# Nanobody variants against Elongin-B

A tyrosine set among prolines marks a loop of the target, Elongin-B, beside a largely hydrophobic stretch of sheet.

Target sequence: MDVFLMIRRKKTTIFTDAKDNTTVLELKKMIEGILKIPPVNQQLFNKDHMTMSDGKSLSDYGLTSATAKAQCPALVGLAIRQENGQFEQLEITPYSLPPDLPDVMKSQEALNGQDQSP

Starting nanobody: QLQLQESGPGLVKPSETLSLTCTVSGGSIRNPMYVWGWIRQPPGKGLEWIGHIGGFEIAAYEPSLENRVTISVDTSKNQFSLKLSSVTAADTAVYYCARVHLITGSIHRGQGTLVTVSS

Co-folded model of the target and the binder:
């Protein structure tokens, strides 16, 4: 079964799928196809901020079809090797400006109306 | 079915810390497709976005509040919280917690809780 991933670096987000037995190196090769960055220049992190080893599988890090679904993908962080040879620190920029909430709260009649009452 | 429920004291003294918790049921706070936010509406004013927290527990805050605000997550309890320090009467408002979908912008919010800052 498929394992669904949300790969994040700074403002970049990649949604992709893999298999439980996909290795971390194979995932880095998939990322290379998208970002054109060789695997040797990639560092991947699970949600617990642990560096993921090339020879291990996604399932070795708890990334399985039971835990990483299309509507609830598993989060993977990505750091890139800099020109000085060292990896950047993992940095993920928060998405966008705050959402526009006035429409949800515009009218007391709307609050008594349909979609805010179940 | 998703429910968001605010809890915390309704009265806070000036200079103290306002502390609220949002309990999430019918959905997982760990789902990285969403951010979890706090909004407030002071009496007679419009809605103000306070901040939100998302994947890797990375938070963003309204710039005018960022020196006083902390949003955090307790995944074991499926909760997230707001702490706003050094409050004044200007912080009196109805406070709402909310879930926002990162792609669609869809918002689900709680019922809101009035917090009054008063001696």
């Amino acid at each position: 079964m498929d394992v669904f991933l949300m790969i994040r670096r700074k403002k970049t987000t990649i949604f992709t799928d893999a298999k439980d037995n996909t290795t971390v190196l194979e995932l880095k090769k998939m990322i290379e196809g998208i970002l054109k960055i060789p695997p040797v220049n990639q560092q991947l992190f699970n949600k617990d901020h642990m560096t993921m080893s090339d020879g291990k599988s996604l399932s070795d890090y708890g990334l399985t079809s039971a835990t990483a679904k299309a509507q609830c993908p598993a989060l993977v962080g990505l750091a890139i090797r800099q020109e000085n040879g060292q990896f950047e620190q993992l940095e993920i920029t928060p998405y966008s400006l705050p959402p526009d909430l006035p429409d949800v709260m515009k009218s007391q009649e709307a609050l008594n109306g349909q979609d805010q009452s179940p | 079915q998703l429910q968001l429920q605010e809890s915390g004291p309704g009265l806070v003294k000036p200079s103290e810390t306002l502390s609220l918790t949002c309990t999430v049921s019918g959905g997982s706070i760990r789902n990285p497709m969403y951010v979890w936010g706090w909004i407030r509406q002071p009496p007679g004013k419009g809605l103000e976005w306070i901040g939100h927290i998302g994947g890797f527990e990375i938070a963003a805050y309204e710039p005018s509040l960022e020196n006083r605000v902390t949003i955090s997550v307790d995944t074991s309890k499926n909760q997230f919280s707001l702490k706003l320090s050094s409050v004044t009467a200007a912080d009196t408002a109805v406070y709402y917690c909310a879930r926002v979908h990162l792609i669609t912008g869809s918002i689900h919010r709680g019922q809101g809780t009035l917090v009054t800052v008063s001696s």

All structures and binding effects here are computed predictions, not measurements. Numbering is sequential along each chain and follows no antibody scheme. Every change is in the binder, made to the baseline (the best design so far), and only improvements carry forward.

## Asn31Val + Ile58Asp + Leu102Asn

In CDR1, Asn31 hydrogen-bonds to the target's Gln71 backbone and touches Cys72. CDR2's Ile58 meets target Ile92 and Pro94, and CDR3's Leu102 meets Tyr95. Is this mutant favourable for binding?

Result: No, it is predicted to be strongly unfavourable. No reliable pose emerges. Charge against a nonpolar patch may contribute, but the changes cannot be separated.

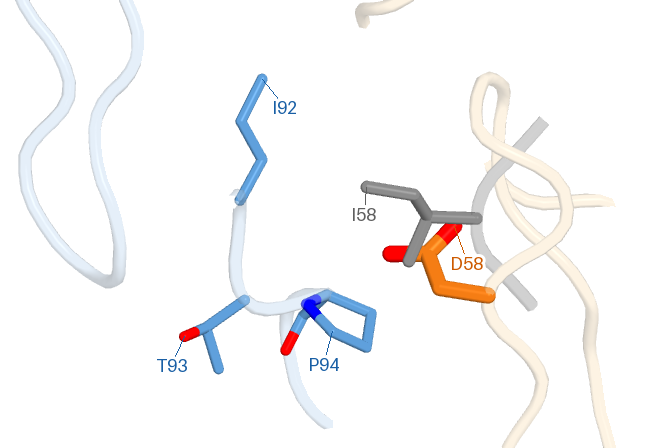
Ile58Asp, with the old side chain gray, the new one orange, and target Ile92, Thr93 and Pro94 blue. Each close-up shows one of several predicted models, with close polar atoms joined by dashes; the discussion ignores those that don't recur across predictions.

## Phe56Tyr

CDR2's Phe56 nestles among target Asn46, Lys47, His49, Leu75, Val76, Gly77, Leu90 and Ile92. Is tyrosine harmful or helpful?

Result: Harmful, in the model. The pose becomes uncertain, perhaps because this pocket offers the added hydroxyl no partner.

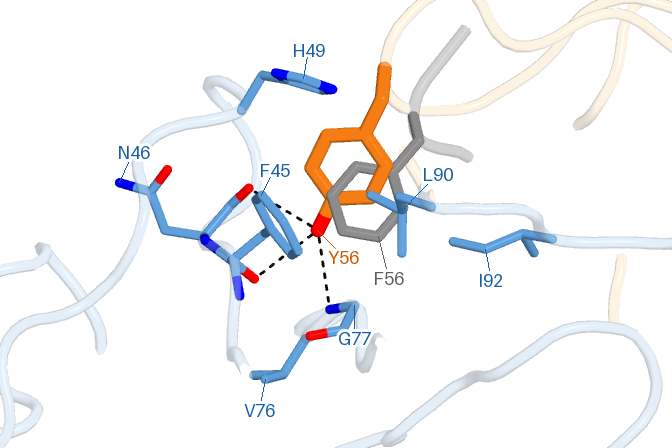
Phe56Tyr among target Asn46, His49, Val76 and Ile92.

## Val100Ile

CDR3's Val100 has no steady target contact. How does isoleucine affect the bound state?

Result: The modelled complex is destabilised. It has no dependable pose, and the contacts do not explain why.

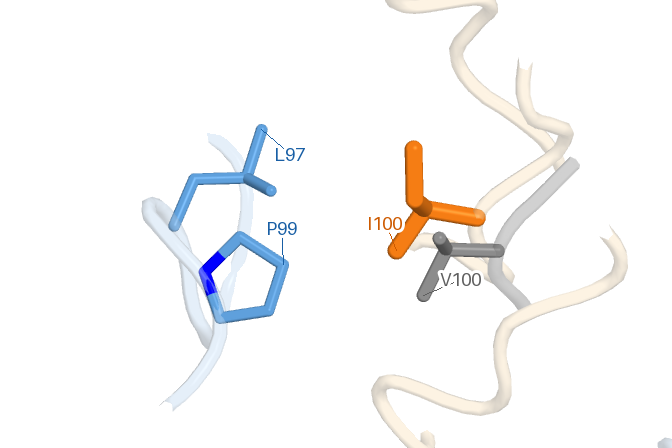
Val100Ile with target Leu97 and Pro99.

## His52Thr + Gly55Val + Ala60Phe

In CDR2, His52 grazes target Pro94 and Tyr95, Gly55 brushes Leu75, and Ala60 rests on Pro94. Is binding preserved, improved or reduced?

Result: Predicted binding is reduced. The binder's placement is unresolved; bulk at two small positions may crowd the interface.

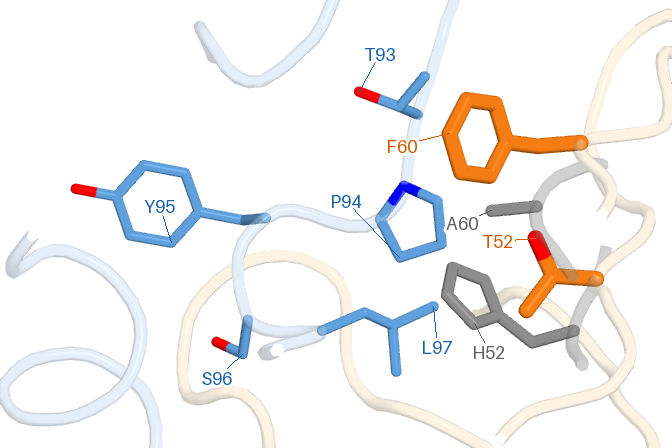
His52Thr + Ala60Phe along target Thr93 to Leu97.

## Asn31Tyr + Pro32Trp + Met33Ile

In CDR1, Asn31 contacts target Gln71 and Cys72, Pro32 meets Met6, Pro73 and Leu75, and Met33 touches Phe15 and Pro73. Does this mutant raise, lower or preserve binding?

Result: It lowers predicted binding sharply. No convincing pose remains, possibly because two large rings overfill the space.

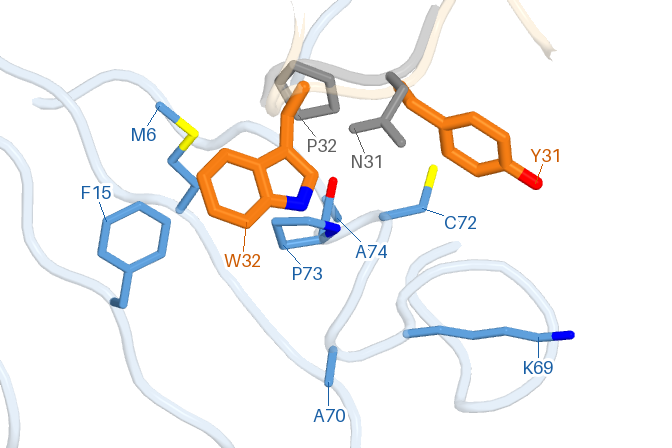
Asn31Tyr + Pro32Trp laid onto the baseline pose, near target Met6, Cys72 and Pro73.

## Pro32Leu + Phe56Ile + Ile58Leu

Pro32 lies against target Pro73, Phe56 occupies the His49 pocket, and Ile58 covers Ile92 and Pro94. Are these hydrophobic replacements favourable?

Result: No, the prediction is far worse. The pose is unsettled, suggesting that shape matters as well as hydrophobicity.

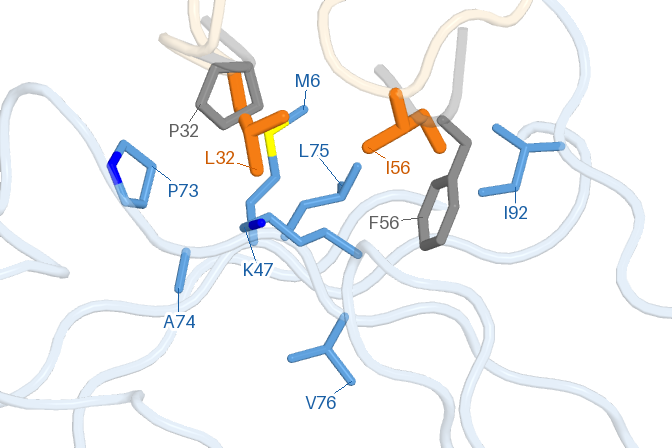
Pro32Leu + Phe56Ile laid onto the baseline pose, with target Met6, Pro73, Leu75 and Ile92.

## Met33Leu + Ala59Thr + Leu102Ile

Met33 touches target Phe15 and Pro73, CDR2's Ala59 skims Pro94, and Leu102 leans on Tyr95. Is this mutant harmful or helpful?

Result: Very helpful by prediction, and it becomes the baseline. In a shifted pose, the earlier partners remain, while Leu33 adds target Gln71 and Ile102 adds Met6. Thr59 still only skims Pro94. The new branching may fit the nonpolar surface better, though no single change can be credited.

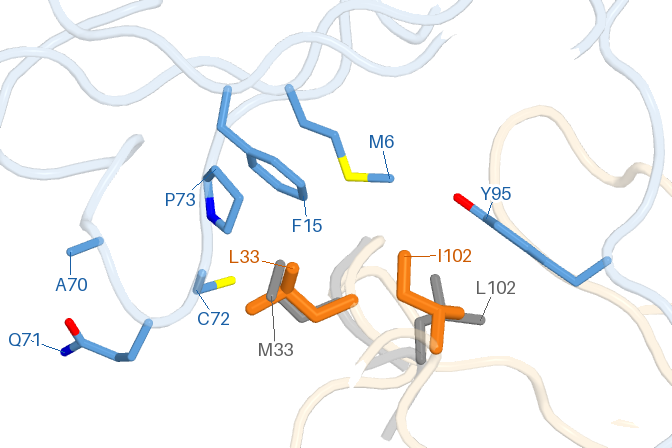
Met33Leu + Leu102Ile with target Met6, Phe15, Gln71, Pro73 and Tyr95.

## Phe56Trp

Phe56 sits in the target pocket lined by His49, Leu75 and Ile92. How does tryptophan affect the bound state?

Result: The computed complex is stabilised, and Trp56 joins the baseline. It keeps the pocket contacts except Leu90. The pose shifts, and binder framework residue Trp49 gains a hydrogen bond to the target's Pro98 backbone. The broader ring probably fills the pocket better.

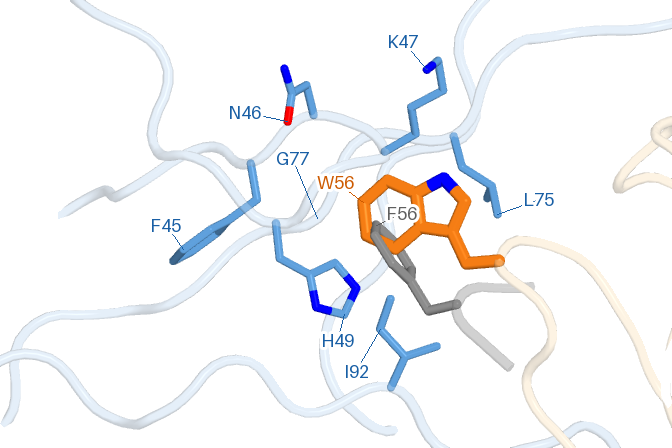
Phe56Trp among target Asn46, Lys47, His49, Leu75 and Ile92.

## Pro32Gly + Trp56Tyr + Ile107Val

Pro32 contacts target Met6, Pro73 and Leu75, Trp56 fills the pocket, and CDR3's Ile107 grazes Leu101, Ala110 and Leu111. Is binding preserved, improved or reduced?

Result: Greatly reduced, the model predicts. No trustworthy pose appears. Glycine may loosen CDR1, and tyrosine at 56 has already fared poorly alone.

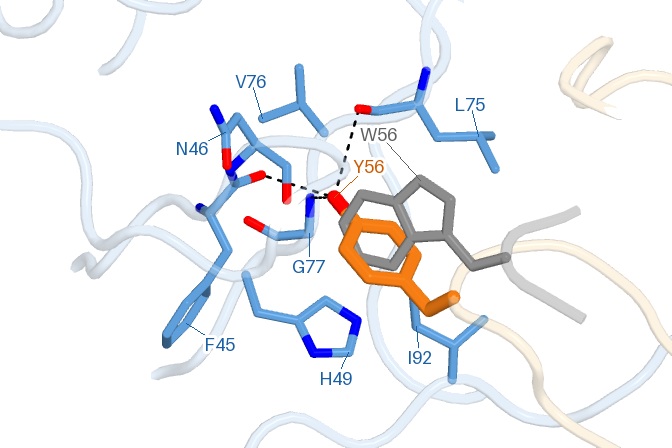
Trp56Tyr with target His49, Leu75 and Ile92.

## Ile103Tyr

CDR3's Ile103 rests on target Phe15. Does tyrosine raise, lower or preserve binding?

Result: It lowers predicted binding. Tyr103 keeps Phe15, but the pose shifts, binder Ile107 reaches target Val104, and the binder's Trp49 hydrogen bond disappears. The larger ring may fit less comfortably.

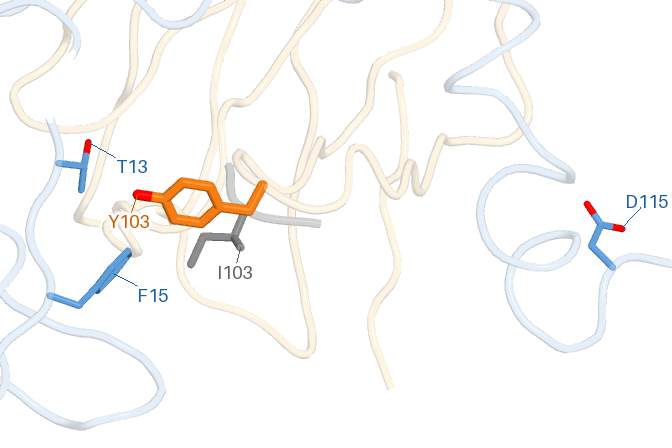
Ile103Tyr near target Thr13 and Phe15.

## Ile102Trp

Ile102 touches target Met6 and Tyr95. Is tryptophan a favourable change?

Result: No, it is computed to be highly unfavourable. Trp102 keeps both partners, adds target Thr13 and Phe15, and hydrogen-bonds to Tyr95, while binder Trp49 loses its hydrogen bond. The bulk may force a poorer pose despite the added contacts.

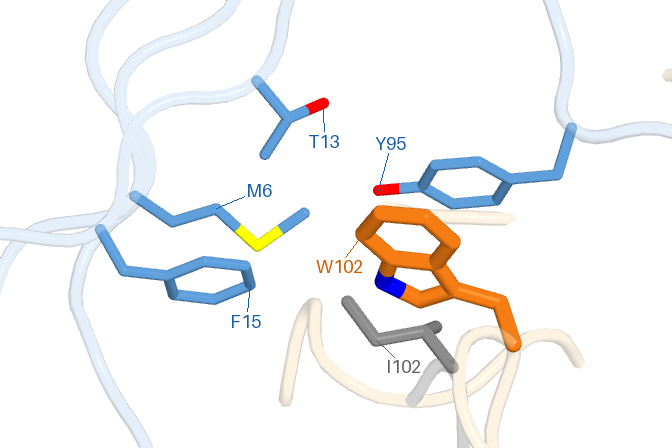
Ile102Trp among target Met6, Thr13, Phe15 and Tyr95.

## Ile107Leu

Ile107 only brushes target Leu101, Ala110 and Leu111. Is leucine harmful or helpful?

Result: Neither; the prediction is roughly neutral and the baseline stays. Leu107 grazes target Leu101 and Met105, probably too lightly to matter.

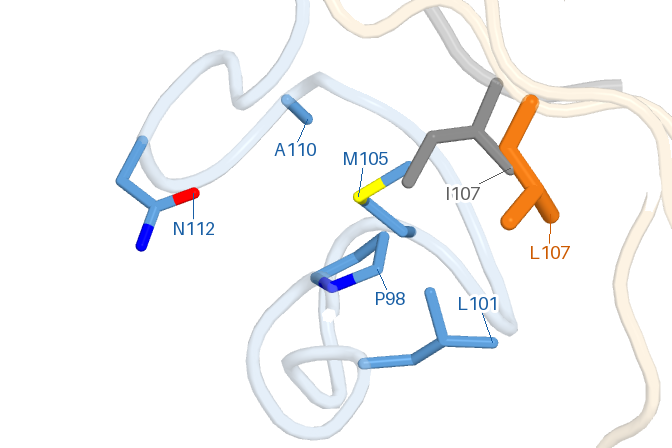
Ile107Leu near target Leu101, Met105 and Ala110.

## Asn31Gln + Leu33Asp + Ile103Ala

Asn31 bonds to the target's Gln71 backbone, Leu33 meets Phe15, Gln71 and Pro73, and Ile103 also touches Phe15. How does this mutant affect the bound state?

Result: The modelled complex is severely destabilised. Its pose is unclear. Adding charge and removing nonpolar cover around target Phe15 are plausible causes.

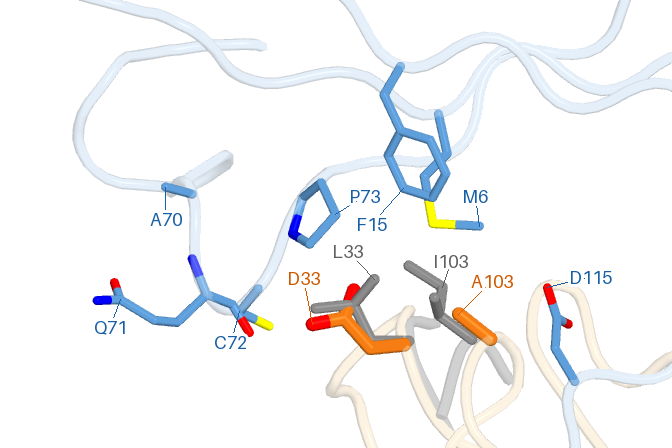
Leu33Asp + Ile103Ala laid onto the baseline pose, with target Phe15, Gln71 and Pro73.

## Gly55Ser

Gly55 lightly touches target Leu75. Is binding preserved, improved or reduced with serine?

Result: Predicted binding is greatly reduced. Ser55 still grazes Leu75, but the binder shifts: Pro32 leaves target Leu75, Trp56 trades target Val76 for Leu90, and Trp49 loses its hydrogen bond. Glycine may allow a backbone shape that seats the neighbouring ring.

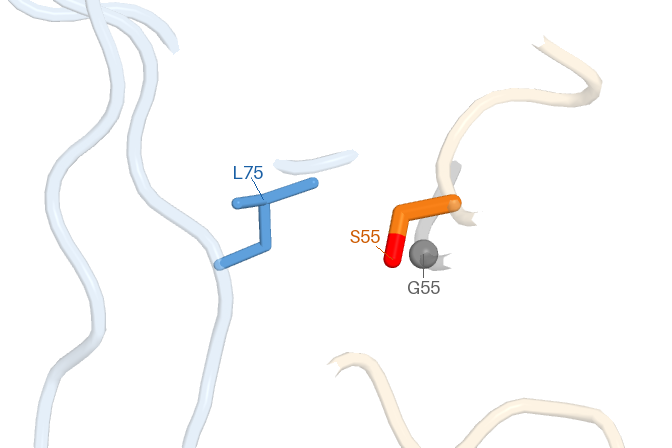
Gly55Ser beside target Leu75.

## Trp56Phe + Ala60Gln + Ser106Asp

Trp56 occupies the pocket, Ala60 meets target Pro94, and CDR3's Ser106 has no steady partner. Does this mutant raise, lower or preserve binding?

Result: It lowers computed binding substantially. Phe56 and Gln60 keep the same partners, and Asp106 finds none. As the binder shifts, Ile107 gains target Val104 and Trp49 loses its hydrogen bond. The smaller ring probably explains part of the loss.

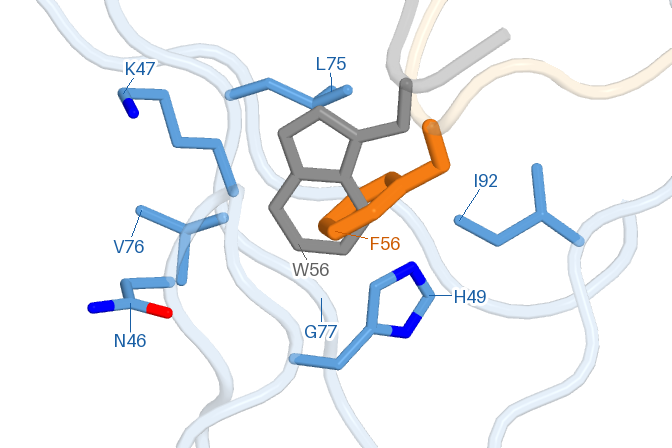
Trp56Phe among target His49, Leu75, Val76 and Ile92.

## Pro32Leu + His52Leu + Ile103His

Pro32 sits against target Met6, Pro73 and Leu75, and Ile103 against Phe15. In this baseline, His52 hydrogen-bonds to the target's Tyr95 backbone and touches Leu97. Is replacing all three favourable?

Result: No, predicted binding is far weaker. No firm pose emerges. Leucine cannot form the histidine's side-chain hydrogen bond, which may be one of several costs.

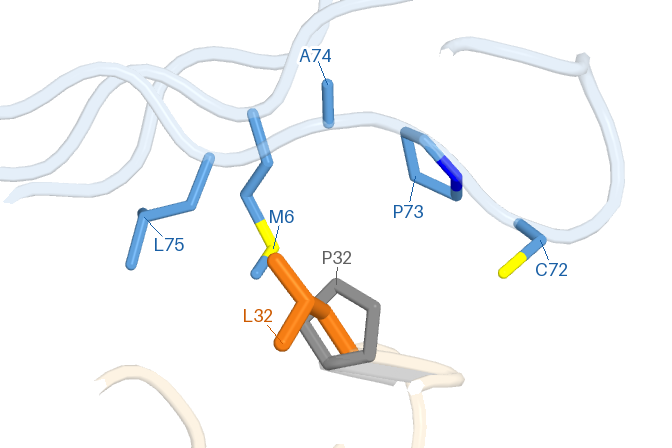
Pro32Leu near target Met6, Pro73 and Leu75.

## Thr104Asn

CDR3's Thr104 makes no lasting target contact. How does asparagine affect the bound state?

Result: Predicted stability is about the same, so the baseline stays. Asn104 also lacks a partner. The binder shifts, bringing Ile39 to target Met105 and Ile107 to target Val104, while Trp49 loses both its packing and its hydrogen bond with Pro98. Losing that bond therefore seems insufficient to explain the earlier setbacks.

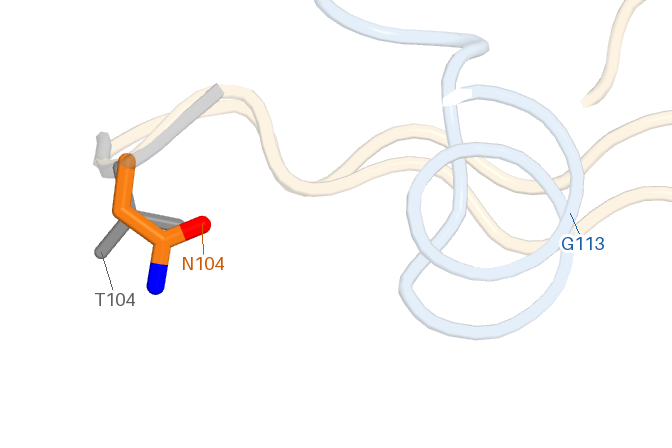
Thr104Asn with target Gly113.

## What Elongin-B wants from a binder

The best design carries Met33Leu + Phe56Trp + Ala59Thr + Leu102Ile. It has a confidently modelled interface and is predicted to bind far better than the start.

Final sequence: QLQLQESGPGLVKPSETLSLTCTVSGGSIRNPLYVWGWIRQPPGKGLEWIGHIGGWEITAYEPSLENRVTISVDTSKNQFSLKLSSVTAADTAVYYCARVHIITGSIHRGQGTLVTVSS

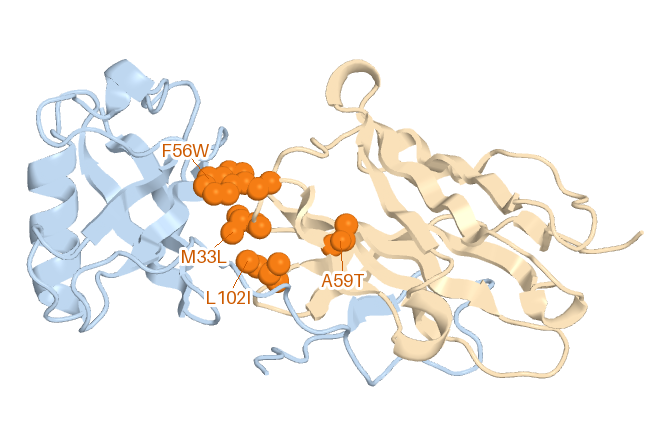
The final complex, with the target pale blue, the binder pale orange, and side chains that differ from the start as orange spheres.

The predictions favour a broad aromatic ring at binder position 56, in the target's His49 and Leu75 pocket: tryptophan beats phenylalanine, which beats tyrosine. Beside it, glycine at 55 is strongly preferred to serine.

They also favour medium-sized, branched hydrophobic side chains at 33, 102 and 103, covering target Met6, Phe15, Pro73 and Tyr95. Binder Pro32, Ile58 and Ala60 supply further nonpolar contact, while Asn31, Trp49 and His52 hydrogen-bond to the target backbone, though none of these six is tested alone.

Conservative changes at 104 and 107 appear tolerated. The predictions argue against bulky aromatics at 102 and 103 and, less certainly because the changes come in groups, against replacing Pro32 or placing aspartate at 33 or 58.